# Minibinder design against a VPLPA-CTERM sorting domain-containing protein

The target is a VPLPA-CTERM sorting domain-containing protein from Methylicorpusculum.

Target sequence, possibly a single domain: MKKITPGSAMLAGLLMASAGSASAGTVTFNDFVQYGSDAVNYVVTIDHLTDTFTVNVKIADNSPNTGDILGIAFDLNNGFIANNLAIKGDDIEKVGFNTLNNGGGNNFQGSGDNLFSNGTPDVLLTIGDPGSRSGLITQTSFTFASSGKILEEVFLGTAFGIRAQSVGPGPNGGSGSSKDIAFITPDEGSPVPIPAAVWFMGTGLLGLFGFARARKTSVAA

Starting minibinder sequence: MLSPEEILRRYLEVLDAVNRVSESEGSTKLEKARAQGFLSRLEWLISRGEADEEVFDEYLRKVEGI

Structure prediction before any mutation:
Amino acid sequence: MKKITPGSAMLAGLLMASAGSASAGTVTFNDFVQYGSDAVNYVVTIDHLTDTFTVNVKIADNSPNTGDILGIAFDLNNGFIANNLAIKGDDIEKVGFNTLNNGGGNNFQGSGDNLFSNGTPDVLLTIGDPGSRSGLITQTSFTFASSGKILEEVFLGTAFGIRAQSVGPGPNGGSGSSKDIAFITPDEGSPVPIPAAVWFMGTGLLGLFGFARARKTSVAA
Amino acid sequence: MLSPEEILRRYLEVLDAVNRVSESEGSTKLEKARAQGFLSRLEWLISRGEADEEVFDEYLRKVEGI
Repeated sequence: MKKITPGSAMLAGLLMASAGSASAGTVTFNDFVQYGSDAVNYVVTIDHLTDTFTVNVKIADNSPNTGDILGIAFDLNNGFIANNLAIKGDDIEKVGFNTLNNGGGNNFQGSGDNLFSNGTPDVLLTIGDPGSRSGLITQTSFTFASSGKILEEVFLGTAFGIRAQSVGPGPNGGSGSSKDIAFITPDEGSPVPIPAAVWFMGTGLLGLFGFARARKTSVAA
Repeated sequence: MLSPEEILRRYLEVLDAVNRVSESEGSTKLEKARAQGFLSRLEWLISRGEADEEVFDEYLRKVEGI
């Protein structure tokens, strides 16, 4: 191995050796950006086992507030056709495609434009019963067919939004509201395909040296 | 099919746009996160040999539109 960074090269080598013909994979992310009024920390895990993606959305144990998960919205990358998607989840009340509004009060719009590809999420889920009949939903799961695709192919770089109502610091929440979005990136320690990334990063630095040299015309010695 | 040199040139063009977003004091946390998401996807497409001229144009527009 001629190109080694301390942590990434060691981890990538081990993962590549163990990941031969495996059909399983996992992405976990919590790097949500708050754009609603009240802070909630979320953790999302997407598992791929055989022919199914399983998505688990949870309010993290260290969250400053709890709440009632009301909506989940996300994009899927090109080549995955969402409008034929049969999504299964015990807490799903409504499913919408290419819409910001499926009648469930799921406003994912924020002060920024283009949170979702083409202005609307590929999938919009209303989670839980309307009103307060069922208590707080602080964790929910749903599944859909992978259709022969792998996690990175479908999810990497897409927007994933979560809304909660009844947000507050006590065990029963409060009167707050949360809107959060993440743009899915690889897990820390997950291998990016190393040859291409290392190649482009290395030559990018060479470009920076060339630019810096062109700006400096006064080095005497 | 783009040459390795053209792929590098186009990647650096998108990377420069992402860096302008990430280094600007005027950029919000959301805008920075979005730019990183686009870059991660582009890098994956490059690694798969799936980044053609249209893909680079698309991702440059996505980042510049932030």

All structures and binding changes described here are computed predictions, not experimental observations.

## The central helix and its flanks

The first variant makes three mutations in the starting binder: L12T, S40M and E58L. Ser40, on helix 2, grazes target Leu156, Thr185 and Pro186, while Leu12 and Glu58 have no consistent target partner. Predicted binding is greatly reduced, so the starting sequence remains the working design. The variant has no reliable modelled placement. Methionine may be too bulky at position 40, but its effect cannot be separated from the others.

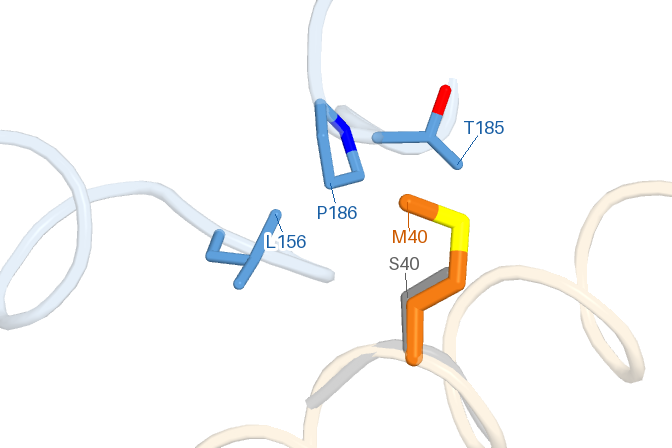
S40M overlaid near target Leu156, Thr185 and Pro186, with the old side chain gray, the new one orange and target residues blue. These views use one predicted model apiece and draw its polar contacts as dashes; some don't hold up in repeat predictions, and the text doesn't count them.

Next, L12Y is paired with W44Y, which replaces a tryptophan lying against target Glu152, Glu153 and Leu156. This variant comes out behind in the prediction. Tyr44 keeps the same partners, Tyr12 brushes target Leu208 and Ala212, and the shifted binder gains contacts with target Arg213 and Lys216. The smaller ring at 44 may cover its patch less well, although Tyr12 could also be responsible.

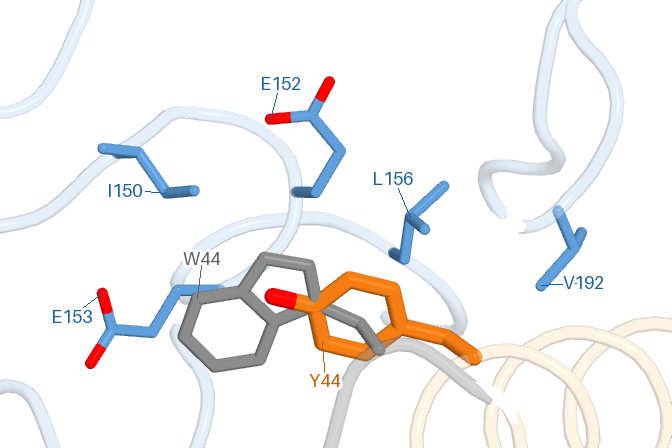
W44Y beside target Ile150, Glu152, Glu153 and Leu156.

## Binder Arg34 and other helix 2 positions

R34L replaces an arginine that hydrogen-bonds to the backbone of target Asn114 and rests on target Phe183. Predicted binding is sharply reduced, and the binder's position becomes uncertain. Leucine offers a nonpolar surface but no hydrogen-bonding group, which suggests that arginine's reach or polar tip matters here.

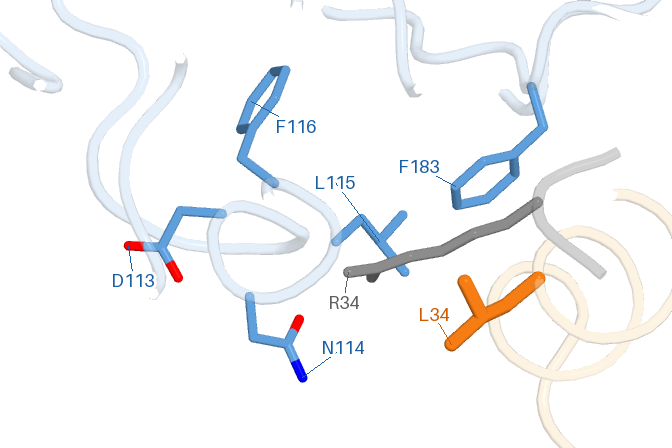
R34L with target Asp113, Asn114, Leu115 and Phe183.

Another variant combines Y11M, S40D and K62Y. Binder Tyr11 has no lasting target contact, Ser40 skims the area around target Thr185, and Lys62 just reaches target Ser117. The prediction puts it far behind, without a dependable bound structure. Burying a charge at 40 could be costly, or the other mutations could disturb the binder's fold.

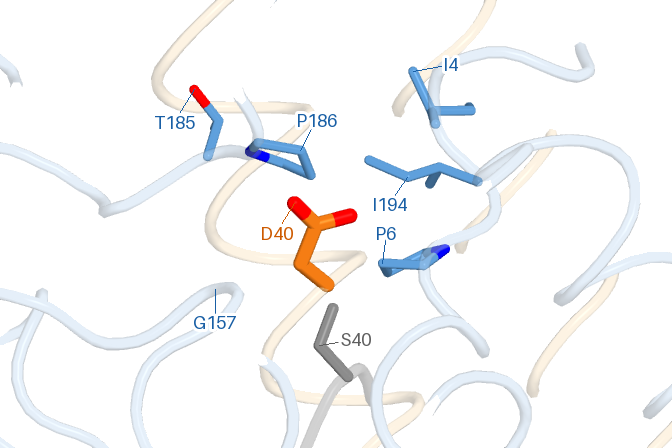
S40D near target Gly157, Thr185 and Pro186.

R34Y, S47A and E58K together alter the arginine at target Asn114 and Phe183, a serine touching target Pro193, and a glutamate with no regular partner. Predicted binding is greatly reduced. No trustworthy complex emerges, but given R34L, losing the arginine may be explanation enough.

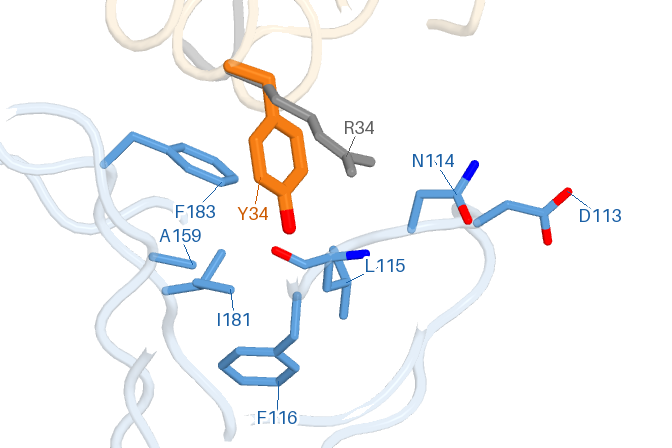
R34Y overlaid near target Asn114, Leu115, Ile181 and Phe183.

R34E, made alone, reverses the charge of the side chain meeting target Asn114 and Phe183. Predicted binding is reduced, though less than with leucine, and the placement is again unresolved. Since an opposite charge costs less than a hydrophobic residue, polarity may count here as well as charge.

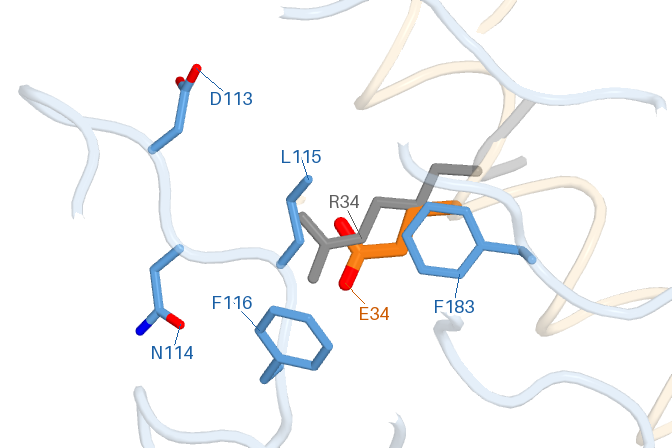
R34E beside target Asp113, Asn114 and Phe183.

The following variant carries I7V, S47E and Y59F. Binder Ile7 leans on target Phe200 and Ser47 on target Pro193, while Tyr59 makes no persistent contact. It comes out far behind in the prediction. With no reliable structure to inspect, the contacts cannot identify the cause.

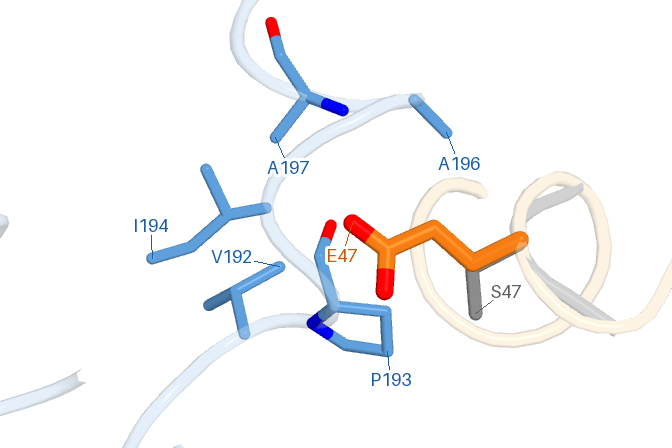
S47E overlaid near target Val192, Pro193 and Ile194.

I7M, G37K and K62E change the binder residues at target Phe200 and Ser117, along with Gly37, which lightly touches target Gly157, Phe183 and Thr185. The result is a large reduction in predicted binding, with no well-defined complex. Glycine lets a helix approach a surface closely, so lysine may not fit, though the other mutations may contribute.

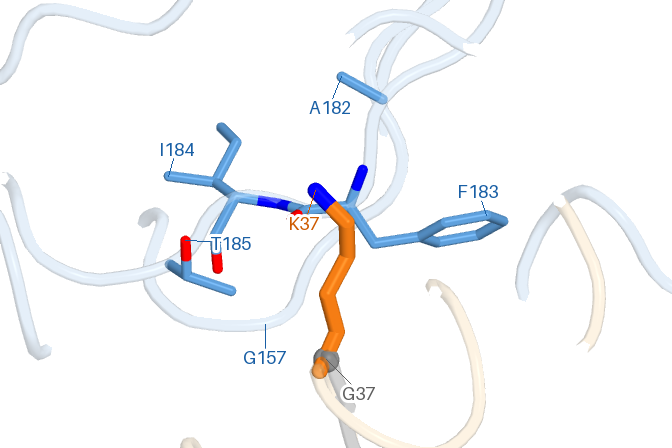
G37K overlaid near target Gly157, Phe183 and Thr185.

## The patch around target Glu152 and Glu153

R41W replaces an arginine that lies against target Asn77 and hydrogen-bonds to the backbone of target Glu152 and Glu153. Predicted binding is strongly reduced, and the variant cannot be placed with confidence. A rigid indole probably cannot reproduce the bonds made by arginine's branched tip.

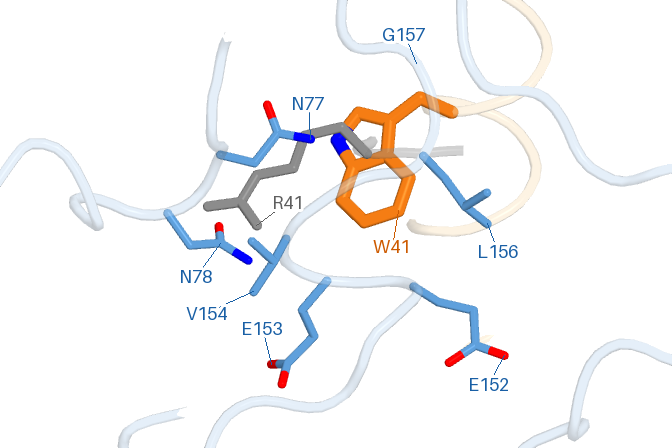
R41W among target Asn77, Glu152, Glu153 and Leu156.

R41F puts a smaller ring in place of the same backbone-bonding arginine. This variant falls behind in the prediction, less severely than R41W. Phe41 contacts target Asn77, Glu153 and Leu156, and the binder shifts to gain contacts with target Ile181 and Arg213. The ring seems to fit, but packing apparently does not repay the lost hydrogen bonds.

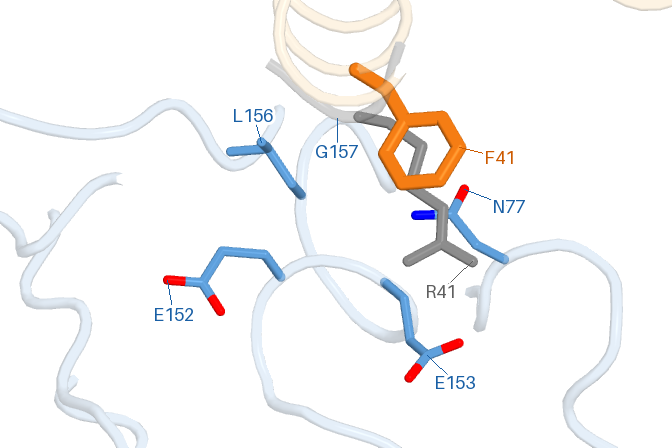
R41F with target Asn77, Glu153 and Leu156.

Y11W and R41E pair a change at a position without regular target contact with a charge reversal at the arginine bonded to target Glu152 and Glu153. Predicted binding is greatly reduced, leaving no credible placement. A carboxylate cannot donate those hydrogen bonds and may be repelled by both glutamates, although Trp11 could add to the loss.

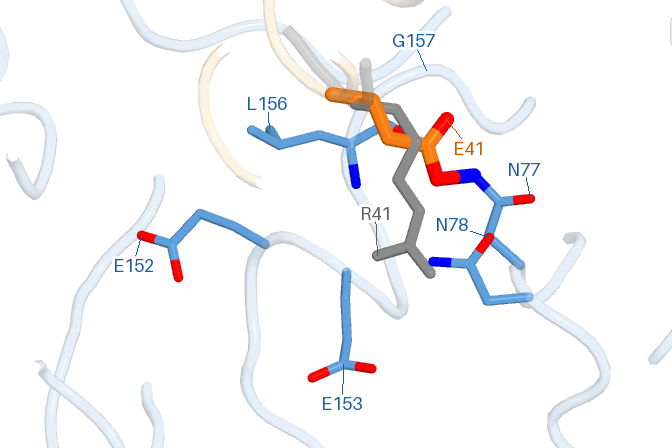
R41E facing target Asn77, Glu152 and Glu153.

## The surface around target Phe183 and the interface edges

I7V and S40A each trim a side chain of the starting binder, one resting on target Phe200 and the other grazing target Leu156, Thr185 and Pro186. Predicted binding is improved, and this variant becomes the working design. The binder shifts: Ala40 settles on target Thr185, Arg41 adds packing against target Glu153, and Val7 has no steady partner. Alanine favors helices and may suit a tight space, consistent with the variants containing Met40 and Asp40, but neither mutation is tested alone.

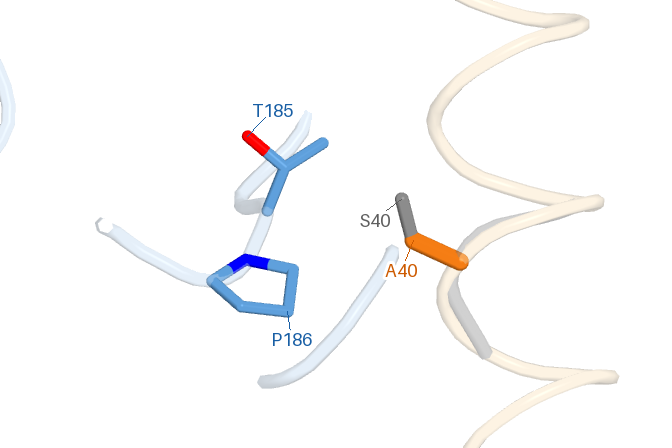
S40A overlaid beside target Thr185 and Pro186.

On this background come E43T, R48S and E58M. Binder Glu43 brushes target Arg213, Glu58 brushes target Asn78, and Arg48 has no consistent partner. The variant comes out far behind in the prediction and lacks a reliable placement. Such faint contacts do not explain the loss; threonine and serine may destabilize helix 2.

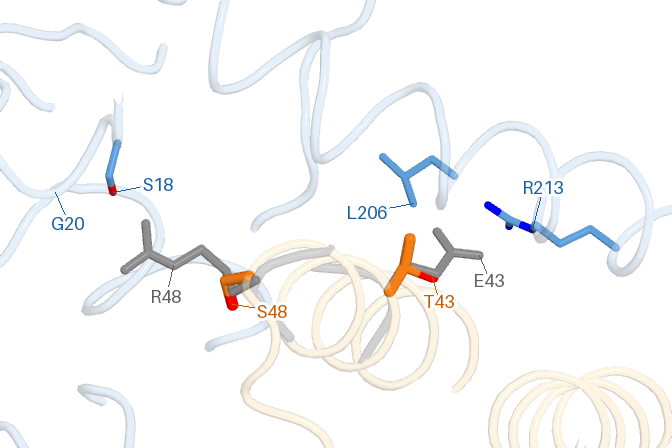
E43T and R48S overlaid with target Ser18, Gly20, Leu206 and Arg213.

L30F enlarges a side chain nestled among target Val33, Leu115, Ile181 and Phe183. It comes out ahead in the prediction and joins the working design. Phe30 keeps the last three partners and adds target Tyr35 and Asp113, while a shift brings binder Lys29 onto target Val33. The broad ring probably fills this largely hydrophobic patch more completely.

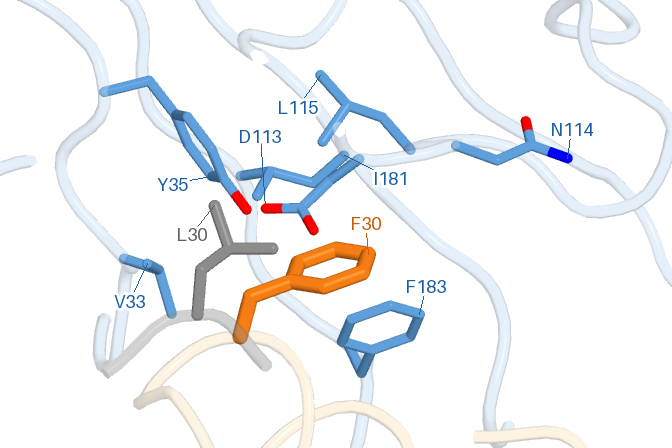
L30F among target Val33, Tyr35, Leu115, Ile181 and Phe183.

L12E, G37A and F38A are then made together. Binder Leu12 skims target Phe209, Gly37 lightly meets target Gly157, Phe183 and Thr185, and Phe38 has no lasting target contact. Predicted binding is improved, and all three enter the working design. Ala37 packs against target Gly157 and Phe183, while Glu12 and Ala38 lack steady partners. A methyl group may fill a gap too small for lysine, though its contribution is not isolated. As the binder shifts, Arg34 loses its hydrogen bond to target Asn114 and Ala40 its packing on target Thr185, so neither contact appears essential in this background.

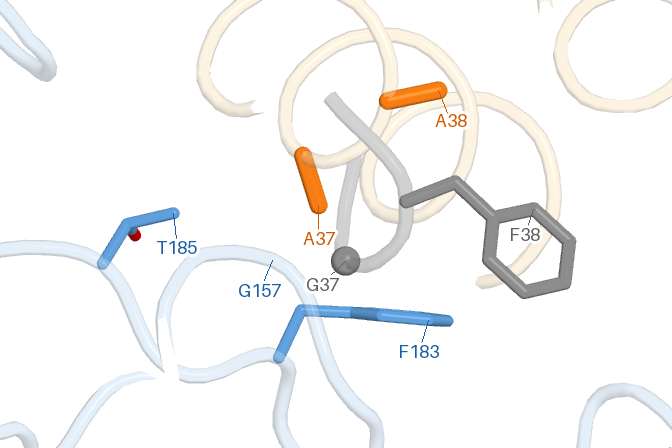
G37A and F38A near target Gly157, Phe183 and Thr185.

S22F places an aromatic ring on helix 1, where the serine has no regular target contact. Predicted binding is essentially unchanged, and the working design keeps Ser22. The binder shifts, but Phe22 finds no steady partner either, which probably explains the lack of effect.

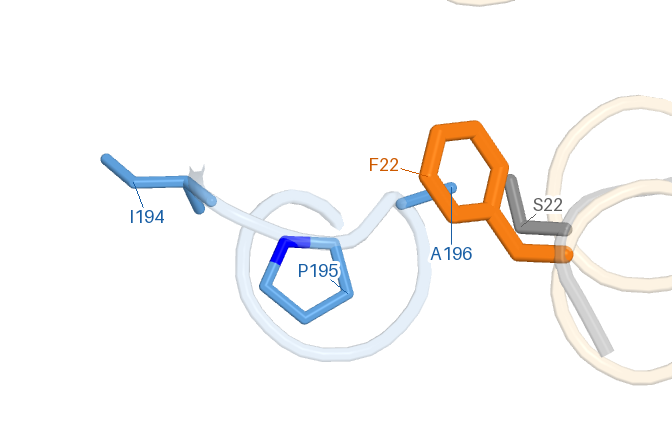
S22F overlaid near target Ile194, Pro195 and Ala196.

## The whole interface

The best design carries I7V, L12E, L30F, G37A, F38A and S40A. Its predicted binding is greatly improved over the start, and its interface is modelled with confidence.

Final sequence: MLSPEEVLRRYEEVLDAVNRVSESEGSTKFEKARAQAALARLEWLISRGEADEEVFDEYLRKVEGI

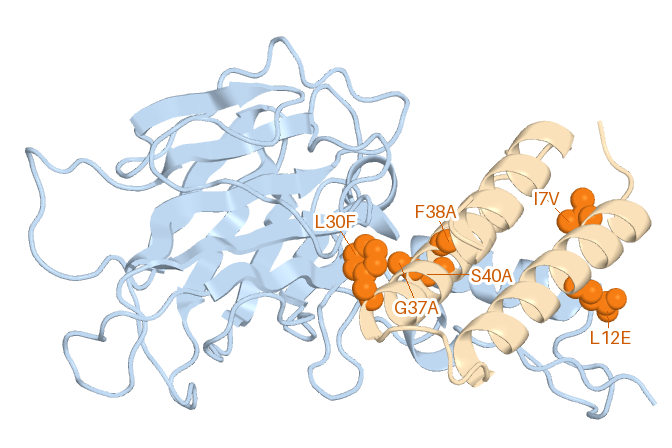
The final complex, with the target pale blue, the binder pale orange and side chains that differ from the start as orange spheres.

The predictions favor an interface carried by binder helix 2. Phenylalanine at 30 covers target Tyr35, Leu115 and Phe183, and binder Ala33, Arg34 and Ala37 gather around that same Phe183. Further along, arginine at 41 hydrogen-bonds to the backbone of target Glu152 and Glu153, while tryptophan at 44 lies across those residues and target Leu156. At the edges, binder Leu15 meets target Ile4 and Pro6, Lys29 meets target Val33, and Ile46 meets target Phe209. Binder Glu31 sits near the like-charged target Asp113, a possible liability that no variant tests.

In short, the predictions favor large aromatic rings at 30 and 44, arginines at 34 and 41, and alanines where the helix runs close to the target. They disfavor every tested replacement of either arginine and, on the weaker evidence of combined mutations, long or charged side chains at 37 and 40 and a smaller ring at 44.